Side-chain replacements in an antibody Fv directed at PqqD

The site on coenzyme PQQ synthesis protein D (PqqD) from Bacillota posed a mixed chemical problem. A hydrophobic patch, formed by a helix and neighbouring loops, lay beside acidic side chains and exposed backbone, so a binder had to cover nonpolar surface while accommodating the polar groups around it. All structures and binding outcomes described here were computational predictions, and none was measured experimentally.

Target sequence: MKIKEGLILRNIAGSTVVVSTGEASLDFYGMIKLNQTGKVVWEGIDKGLSEKEIVLKLLDEYDVEKDIIESDVHNMINQMYEAGFLVDE

Starting Fv sequences: VH: EVQLVESGGGLVQPGGSLRLSCAASGFILTFFGIHWVRQAPGKGLEWVARIRTYAGDTRYADSVKGRFTISADTSKNTAYLQMNSLRAEDTAVYYCARGVRFGGRPGDFLKYWGQGTLVTVSS VL: DIQMTQSPSSLSASVGDRVTITCRASQDLYLRDDNYLAWYQQKPGKAPKLLIYWASSLQSGVPSRFSGSGSGTDFTLTISSLQPEDFATYYCQQTLSGTWTFGQGTKVEIK

In silico complex, binder last:
């Protein structure tokens, strides 16, 4: 899985937003706000981390049960695929 | 899991107003386009409106422009259809639906649908 | 707006038959590498169900007897061996831009 080419994160007024460049701007001409889970998942994928490695990173930052973090990461990845933020390869 | 639940349908007189709600769960509303699609009794599907809250972008069918307003409240994860100046031909089951962008490519394909809410416009 | 015309408006067929439904767009739906057309199935009293996206891609969980073909302005939904649960109305929809218009529907009745 990888971030769709042309989508980038920007920090605007304390919020992390997805913005588009190049051909991606044909479909993403706005600012999509990410929550903290979305930010961590996005940044991890952009660095080449697996779903499992992203889960471990969040477990290290938060005192939350593993099953909850695994579900939240999995659901975020699925949403990112269906929103067009993630592609295979 | 993804769910969409419409509410607010009912009986209204011609010229009246009604507000439909589409309560979303299992996904972040601002990631997706939300559509309203209606179906008059015994008739086919008619696309009505779409909102993409992240773009501040709304679109309407010609048959409803100037009378209907699509909006969303992201804090409630809910989309709305405000229907004004209602006519008998607006009588339909109203569905909300969420789009999917398969393979990260353009195109908003309506994979997820609510159960619908009936709006009847009659004297 | 892009008008979508389905043919036939209705048909009757027997279990096991090959069924073909056509959809014609008033404008070319091909842009870059994709055809912006979807097919939906709707059973009485139920919301529509997405069958096919990008004219020929089968949605997850849809039986392989369903297939989509065509490009540009002319598209076809095929059911290779009609089953009793396939009694439904079928809609095409353009998804290129503008108003996401549907075809008028094709009702499939089992003889």
């Amino acid at each position: 899985m990888k971030i769709k080419e042309g989508l980038i994160l920007r920090n605007i007024a304390g919020s992390t937003v997805v913005v588009s460049t190049g051909e991606a701007s044909l479909d993403f001409y706005g600012m999509i706000k990410l929550n903290q889970t979305g930010k961590v998942v996005w940044e991890g994928i952009d660095k080449g981390l697996s779903e499992k490695e992203i889960v471990l990173k969040l477990l290290d930052e938060y005192d939350v049960e593993k099953d909850i973090i695994e579900s939240d990461v999995h659901n975020m990845i699925n949403q990112m695929y269906e929103a067009g933020f993630l592609v295979d390869e | 899991e993804v769910q969409l639940v419409e509410s607010g349908g009912g009986l209204v007189q011609p010229g009246g107003s009604l507000r439909l709600s589409c309560a979303a769960s299992g996904f972040i509303l601002t990631f997706f386009g939300i559509h309203w699609v209606r179906q008059a009794p015994g008739k086919g599907l008619e696309w009505v409106a779409r909102i993409r809250t992240y773009a501040g972008d709304t679109r309407y069918a010609d048959s409803v422009k100037g009378r209907f307003t699509i909006s969303a409240d992201t804090s409630k994860n809910t989309a709305y259809l405000q229907m004004n100046s209602l006519r008998a031909e607006d009588t339909a089951v109203y569905y909300c639906a969420r789009g999917v962008r398969f393979g990260g490519r353009p195109g908003d394909f309506l994979k997820y649908w609510g159960q619908g809410t009936l709006v009847t416009v009659s004297s | 707006d892009i008008q979508m015309t389905q043919s036939p408006s209705s048909l009757s067929a027997s279990v096991g038959d090959r069924v073909t439904i056509t959809c014609r767009a008033s404008q070319d739906l091909y842009l870059r590498d994709d055809n912006y057309l979807a097919w939906y199935q709707q059973k009485p009293g139920k919301a529509p169900k997405l069958l096919i996206y990008w004219a020929s891609s089968l949605q997850s969980g849809v039986p392989s007897r369903f297939s989509g073909s065509g490009s540009g302005t002319d598209f076809t939904l095929t059911i290779s061996s009609l089953q009793p649960e396939d009694f439904a109305t079928y809609y095409c929809q353009q998804t290129l831009s503008g108003t996401w218009t549907f075809g008028q529907g094709t009702k499939v009745e089992i003889k």

Residues were numbered sequentially along each chain, without an antibody numbering scheme, and those marked heavy or light belong to the binder. In the starting model, heavy Phe31 of CDR-H1 lay against target Ile32, Leu34, Met76, Gln79, Ala83 and Phe85. CDR-H2 met the loop around target Tyr29, while CDR-H3 surrounded target Glu82, which formed salt bridges with heavy Arg98 and Lys111. Each round modified the best design so far, called the template, and was judged against it.

Round 1 changed heavy leucine 110 to serine, and predicted binding was far worse than that of the template. Neither residue made steady contact with the target from this CDR-H3 position, but heavy Arg101 lost its packing against target Phe28. The leucine may have supported the loop's shape in a way that a small polar residue could not.

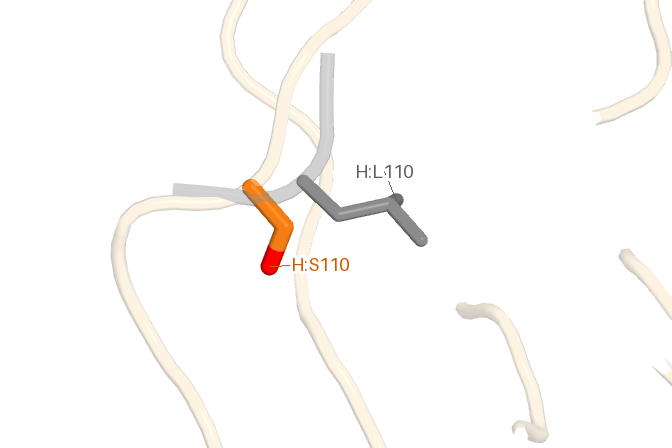
Heavy leucine 110 to serine, with the old side chain gray and the new one orange; target residues, blue in the close-ups, were too distant to draw here. Each close-up shows one of several predicted models, with close polar atoms joined by dashes; some don't hold up in repeat predictions, and the text doesn't count them.

The replacement of heavy phenylalanine 31 to leucine in round 2 was of interest because it impaired predicted binding. Of the hydrophobic patch covered by the ring, leucine reached only target Phe85, and heavy Ala55 also lost contact with target Tyr29. Hydrophobicity alone seemed insufficient without the size to span the patch, and phenylalanine was retained.

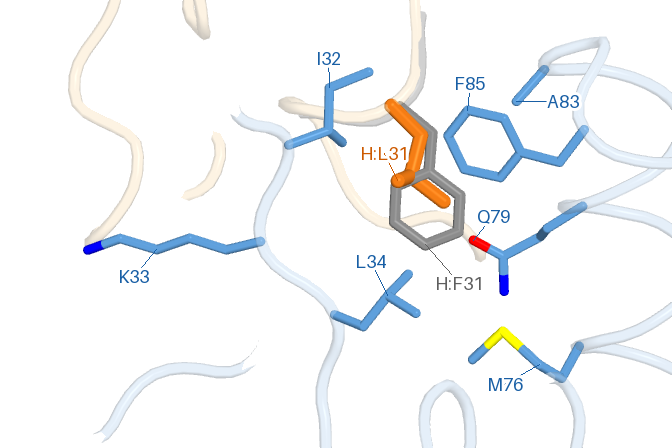
Heavy phenylalanine 31 to leucine, with target Ile32, Leu34, Met76, Gln79, Ala83 and Phe85.

In round 3, heavy glycine 103 to phenylalanine appeared to compromise modelled binding severely. The glycine, in CDR-H3, had only grazed target Val87, and the variant could not be placed reliably on the target. There may have been no room for a ring, or the loop may have needed glycine's backbone flexibility.

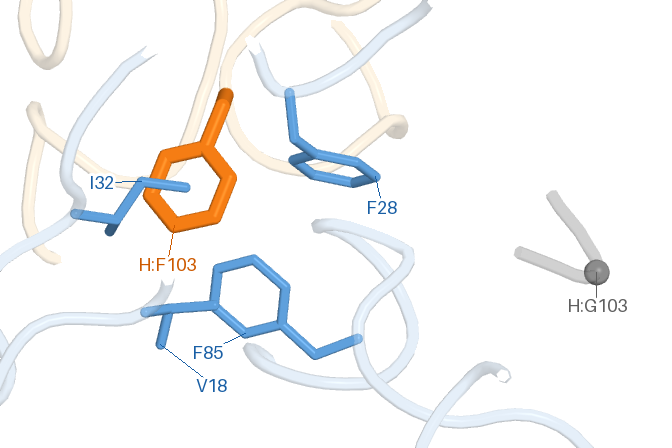
Heavy glycine 103 to phenylalanine, overlaid on the template's pose, with target Val18, Phe28, Ile32 and Phe85.

When round 4 changed heavy arginine 52 to tyrosine, predicted affinity rose. In CDR-H2, the arginine had hydrogen bonded to target Tyr29 and the backbone of target Asp27, besides packing against Tyr29. Tyrosine kept only the packing, so the contacts alone did not explain the gain. An aromatic neighbour may have suited the target ring at a lower desolvation cost than a flexible cation. This variant became the template.

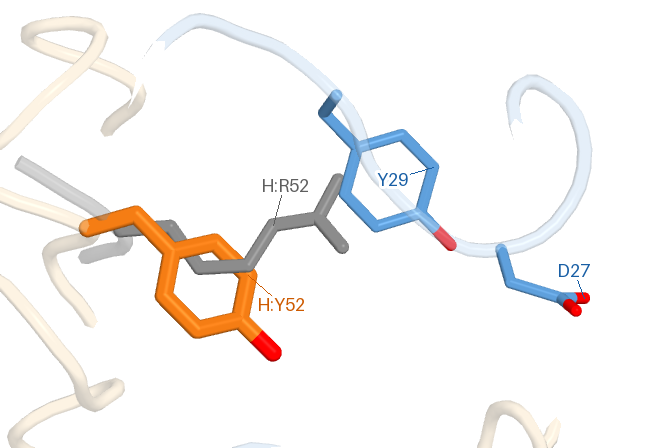
Heavy arginine 52 to tyrosine, with target Asp27 and Tyr29.

Round 5 combined heavy phenylalanine 32 to threonine with heavy tyrosine 52 to histidine, and in predicted binding the variant was greatly impaired. Heavy Phe32 had rested on target Gln79, Glu82 and Ala83 along the helix, and heavy Tyr52 on target Tyr29. No dependable binding geometry emerged for the variant. Both replacements reduced nonpolar surface, but their effects could not be separated.

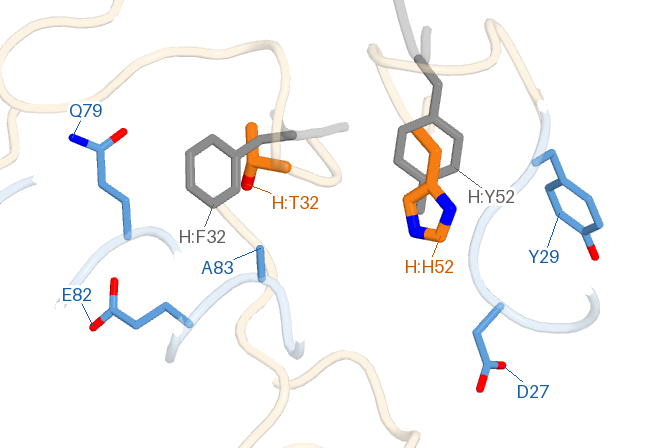
Heavy phenylalanine 32 to threonine and heavy tyrosine 52 to histidine, with target Asp27, Tyr29, Gln79, Glu82 and Ala83.

After round 6 changed heavy valine 100 to lysine and heavy tyrosine 112 to glutamate, computed binding was far below that of the template. Both original CDR-H3 residues had packed against target Glu82, with the tyrosine also providing a hydrogen bond. The variant's placement was too uncertain to assign contacts. New charges might have disturbed the existing salt bridges, although this round could not attribute the loss to either replacement.

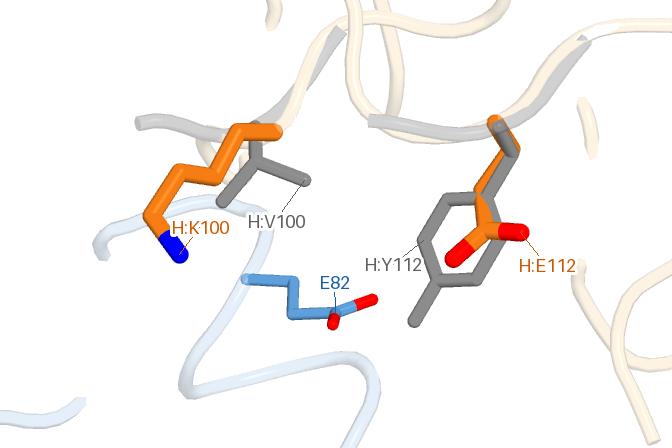
Heavy valine 100 to lysine and heavy tyrosine 112 to glutamate, overlaid on the template's pose, with target Glu82.

Round 7, pairing heavy phenylalanine 31 to tryptophan with heavy proline 106 to arginine, was of interest because it improved predicted binding. Tryptophan kept the phenylalanine's contacts, reached target Met80 and hydrogen bonded to the backbone of target Lys33. An indole offers a broad face and an NH donor, which plausibly suited a hydrophobic patch edged by backbone. In CDR-H3, heavy Arg106 preserved the packing against target Asp27 and added a hydrogen bond to it through its own backbone, which has an NH that proline lacks. Heavy Tyr52 meanwhile lost its packing against target Tyr29. Both replacements entered the template, and neither could be credited alone.

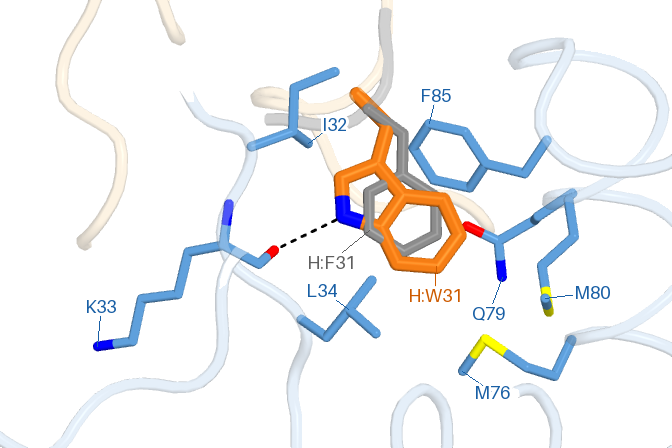
Heavy phenylalanine 31 to tryptophan, with target Ile32, Lys33, Leu34, Met76, Gln79, Met80 and Phe85.

In round 8, heavy tyrosine 54 to isoleucine appeared to weaken modelled binding. This CDR-H2 residue still lay against target Ile32 and now also touched target Met31, so the contacts did not account for the decline. A flat ring may have fitted this loop better than a branched aliphatic group.

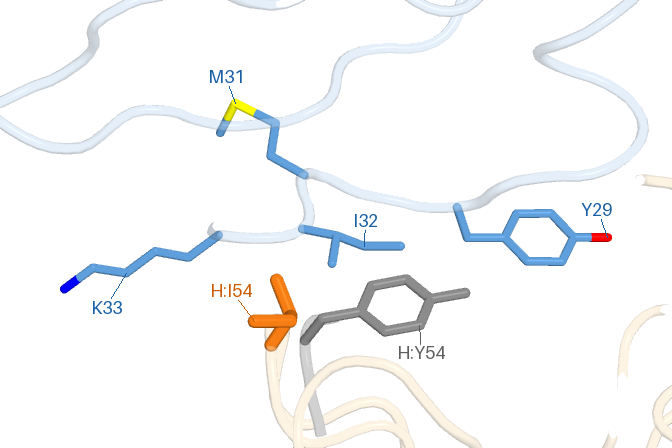
Heavy tyrosine 54 to isoleucine, with target Tyr29, Met31, Ile32 and Lys33.

When round 9 changed heavy phenylalanine 32 to lysine, predicted affinity fell sharply. The ring had covered target Gln79, Glu82 and Ala83, whereas the variant had no reliable docked arrangement. A positive charge near target Glu82 was apparently no substitute for aromatic packing on the helix, a reading also consistent with round 5.

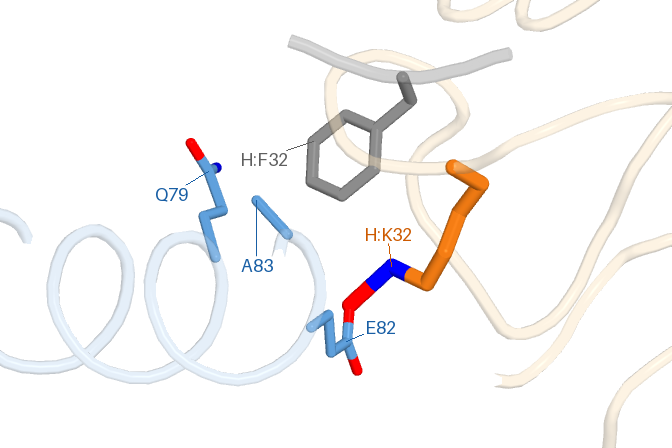
Heavy phenylalanine 32 to lysine, with target Gln79, Glu82 and Ala83.

Round 10 changed heavy phenylalanine 27 to glutamine, and in computed binding the variant was impaired. The CDR-H1 ring had packed against target Gln79, which the new side chain scarcely reached. Although polar, that target residue seemed better served by a broad ring than by another flexible amide.

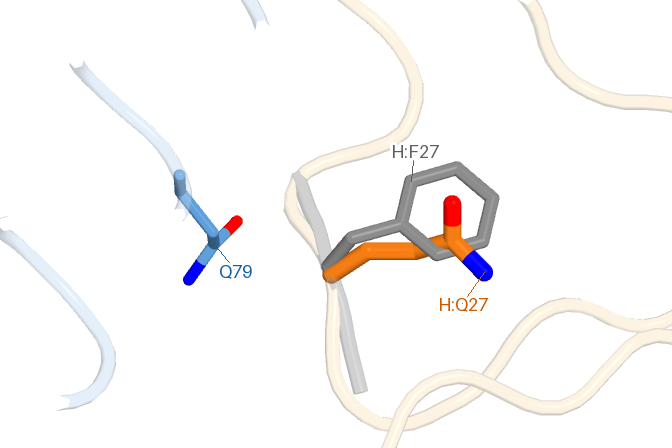
Heavy phenylalanine 27 to glutamine, with target Gln79.

After round 11 changed heavy threonine 30 to serine, predicted binding was on par with that of the template. Both residues only brushed target Ile32 from CDR-H1, suggesting that the threonine's methyl group contributed little. The replacement was not carried forward.

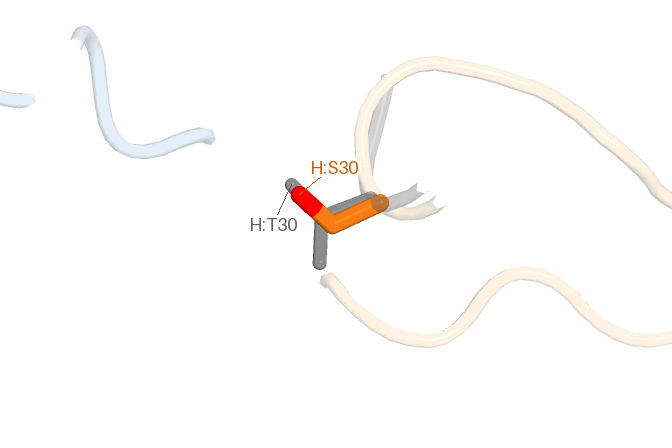
Heavy threonine 30 to serine, with no target residue near enough to draw.

Round 12, heavy tyrosine 112 to glutamate alone, was informative because it left predicted binding about the same. The hydrogen bond and packing with target Glu82 disappeared, and glutamate made no steady contact. New packing elsewhere may have compensated: heavy Ile28 met target Gln79, heavy Tyr54 met target Tyr29, and heavy Arg101 met target Gly84. The result pointed to heavy Lys100, alone or in combination, as the likelier problem in round 6, although the template had changed in between. Tyrosine was retained.

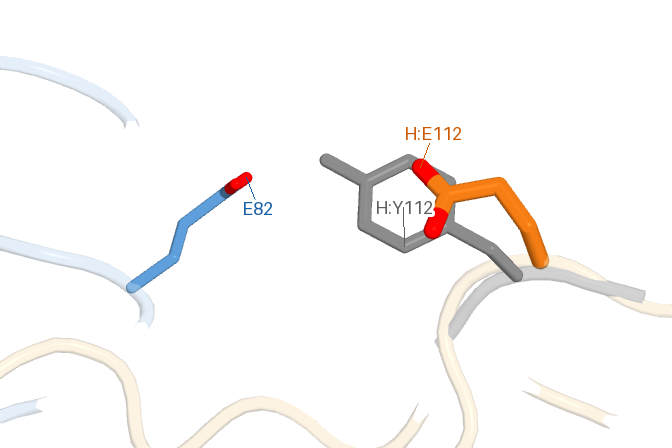
Heavy tyrosine 112 to glutamate, with target Glu82.

In round 13, heavy glycine 104 to arginine appeared to compromise computed binding badly. The glycine's backbone had hydrogen bonded to target Lys4, whereas arginine made only glancing contact with target Lys4 and Gly84. Heavy Arg105 now sat close to the like-charged Lys4, and light Arg32 lost a salt bridge that it made with target Asp27 in the template. Charge repulsion and a reshaped CDR-H3 were both plausible causes.

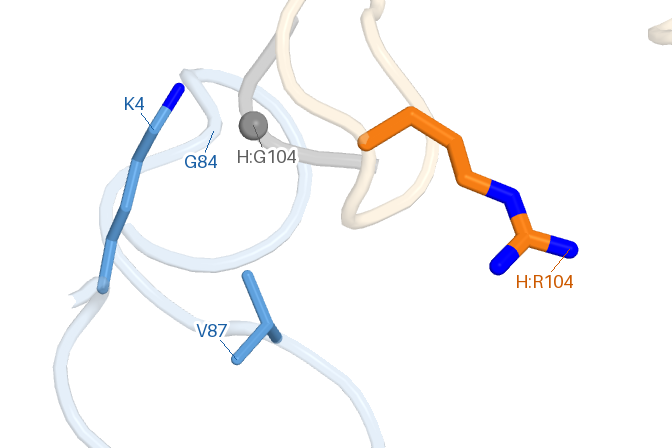
Heavy glycine 104 to arginine, with target Lys4, Gly84 and Val87.

When round 14 changed heavy arginine 106 to lysine and heavy tyrosine 112 to tryptophan, predicted affinity held. Lysine reproduced the packing and backbone hydrogen bond with target Asp27, suggesting that neither required a guanidinium group. Tryptophan kept a hydrogen bond to target Glu82 but lost the packing. The template stayed as it was.

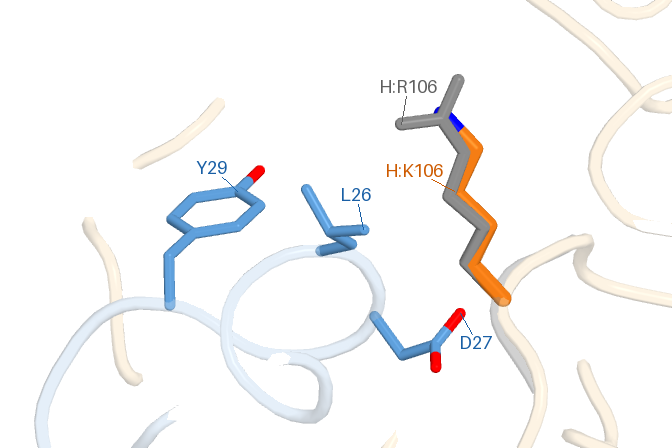
Heavy arginine 106 to lysine, with target Leu26, Asp27 and Tyr29.

Round 15 changed heavy isoleucine 28 to threonine, and in modelled binding the variant was impaired. The hydrogen bond from this CDR-H1 residue's backbone to target Gln79 persisted, so no lost contact explained the result. A smaller, more polar side chain may have been less suitable near target Met76.

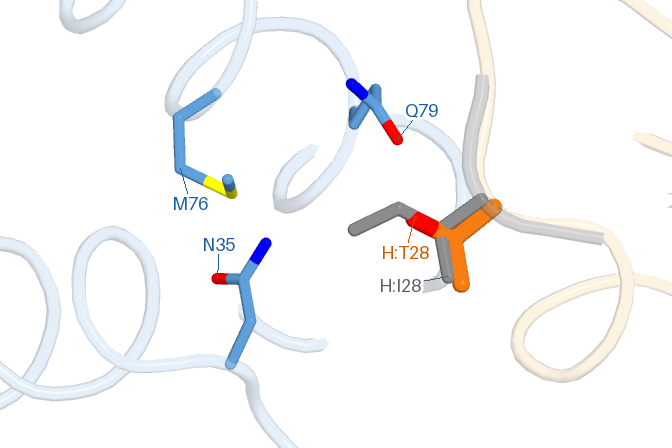
Heavy isoleucine 28 to threonine, with target Asn35, Met76 and Gln79.

After round 16 changed heavy arginine 105 to histidine, predicted binding roughly matched that of the template. Either residue made only marginal contact with target Asp27, so the positive charge at this CDR-H3 position seemed to add little. Arginine was retained.

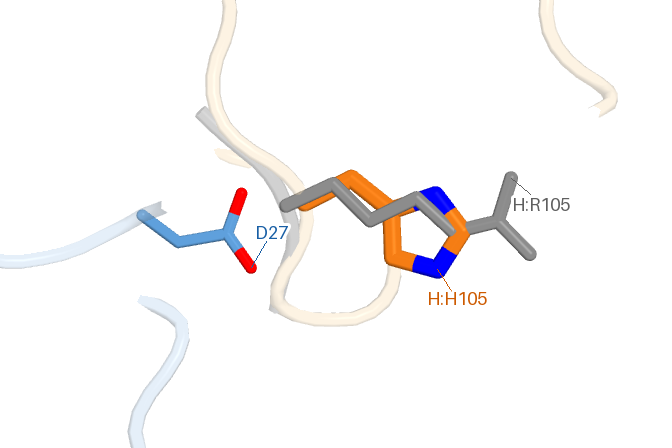
Heavy arginine 105 to histidine, with target Asp27.

Round 17, heavy tyrosine 54 to tryptophan, was informative because it improved predicted binding. Tryptophan maintained the packing against target Ile32 and added a hydrogen bond to the backbone of target Tyr29, while heavy Tyr52 regained its contact with that residue. Together with the isoleucine result, this suggested a preference for an aromatic side chain able to donate a hydrogen bond to the loop's backbone. The replacement was kept.

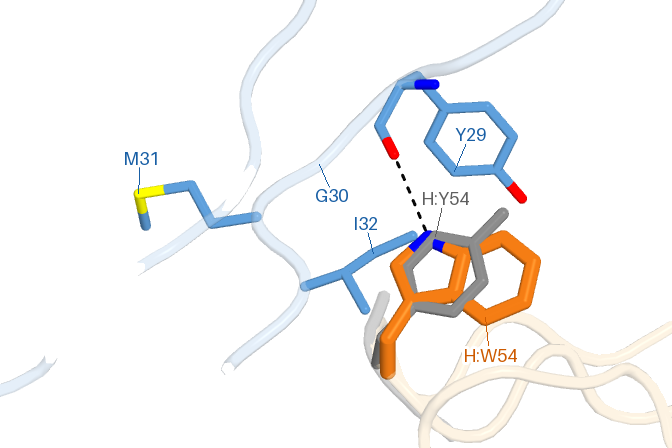
Heavy tyrosine 54 to tryptophan, with target Tyr29, Gly30, Met31 and Ile32.

The round 17 variant was the best design overall and was predicted to bind far better than the starting Fv, with a confidently modelled interface. It differed from the start by heavy Trp31, Tyr52, Trp54 and Arg106.

Final Fv sequences: VH: EVQLVESGGGLVQPGGSLRLSCAASGFILTWFGIHWVRQAPGKGLEWVARIYTWAGDTRYADSVKGRFTISADTSKNTAYLQMNSLRAEDTAVYYCARGVRFGGRRGDFLKYWGQGTLVTVSS VL: DIQMTQSPSSLSASVGDRVTITCRASQDLYLRDDNYLAWYQQKPGKAPKLLIYWASSLQSGVPSRFSGSGSGTDFTLTISSLQPEDFATYYCQQTLSGTWTFGQGTKVEIK

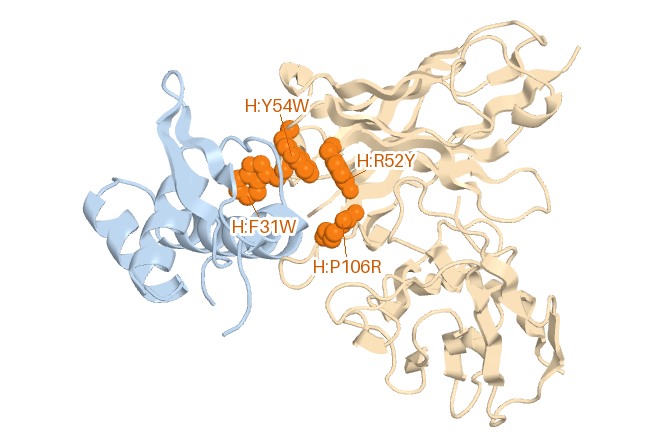
The whole final complex, with the target pale blue, the binder pale orange and the side chains that differ from the start as orange spheres.

Overall, the predictions favored an interface carried by heavy-chain aromatic residues. Heavy position 31 called for a large ring across the hydrophobic patch, and tryptophan, tested only together with heavy Arg106, also reached the target backbone. Heavy Phe27 and Phe32 were preferred along the helix bearing target Gln79, with hydrophobic heavy Ile28 against target Met76. At the loop around target Tyr29, the preferred residues were heavy Tyr52 for packing and heavy Trp54 for packing and hydrogen bonding. Arginine or lysine at heavy position 106 met target Asp27 similarly. The salt bridges from heavy Arg98 and Lys111 to target Glu82, and from light Arg32 to target Asp27, were present in the final model but were never tested directly.

The predictions disfavored smaller or nonaromatic replacements for the CDR-H1 and CDR-H2 rings, bulky residues at heavy Gly103 and Gly104, and serine in place of heavy Leu110, even though that leucine had no steady target contact. Neither variant that added a lysine near target Glu82 fared well. Heavy positions 30, 105 and 112 tolerated the conservative or single replacements tried there, with no predicted gain in binding.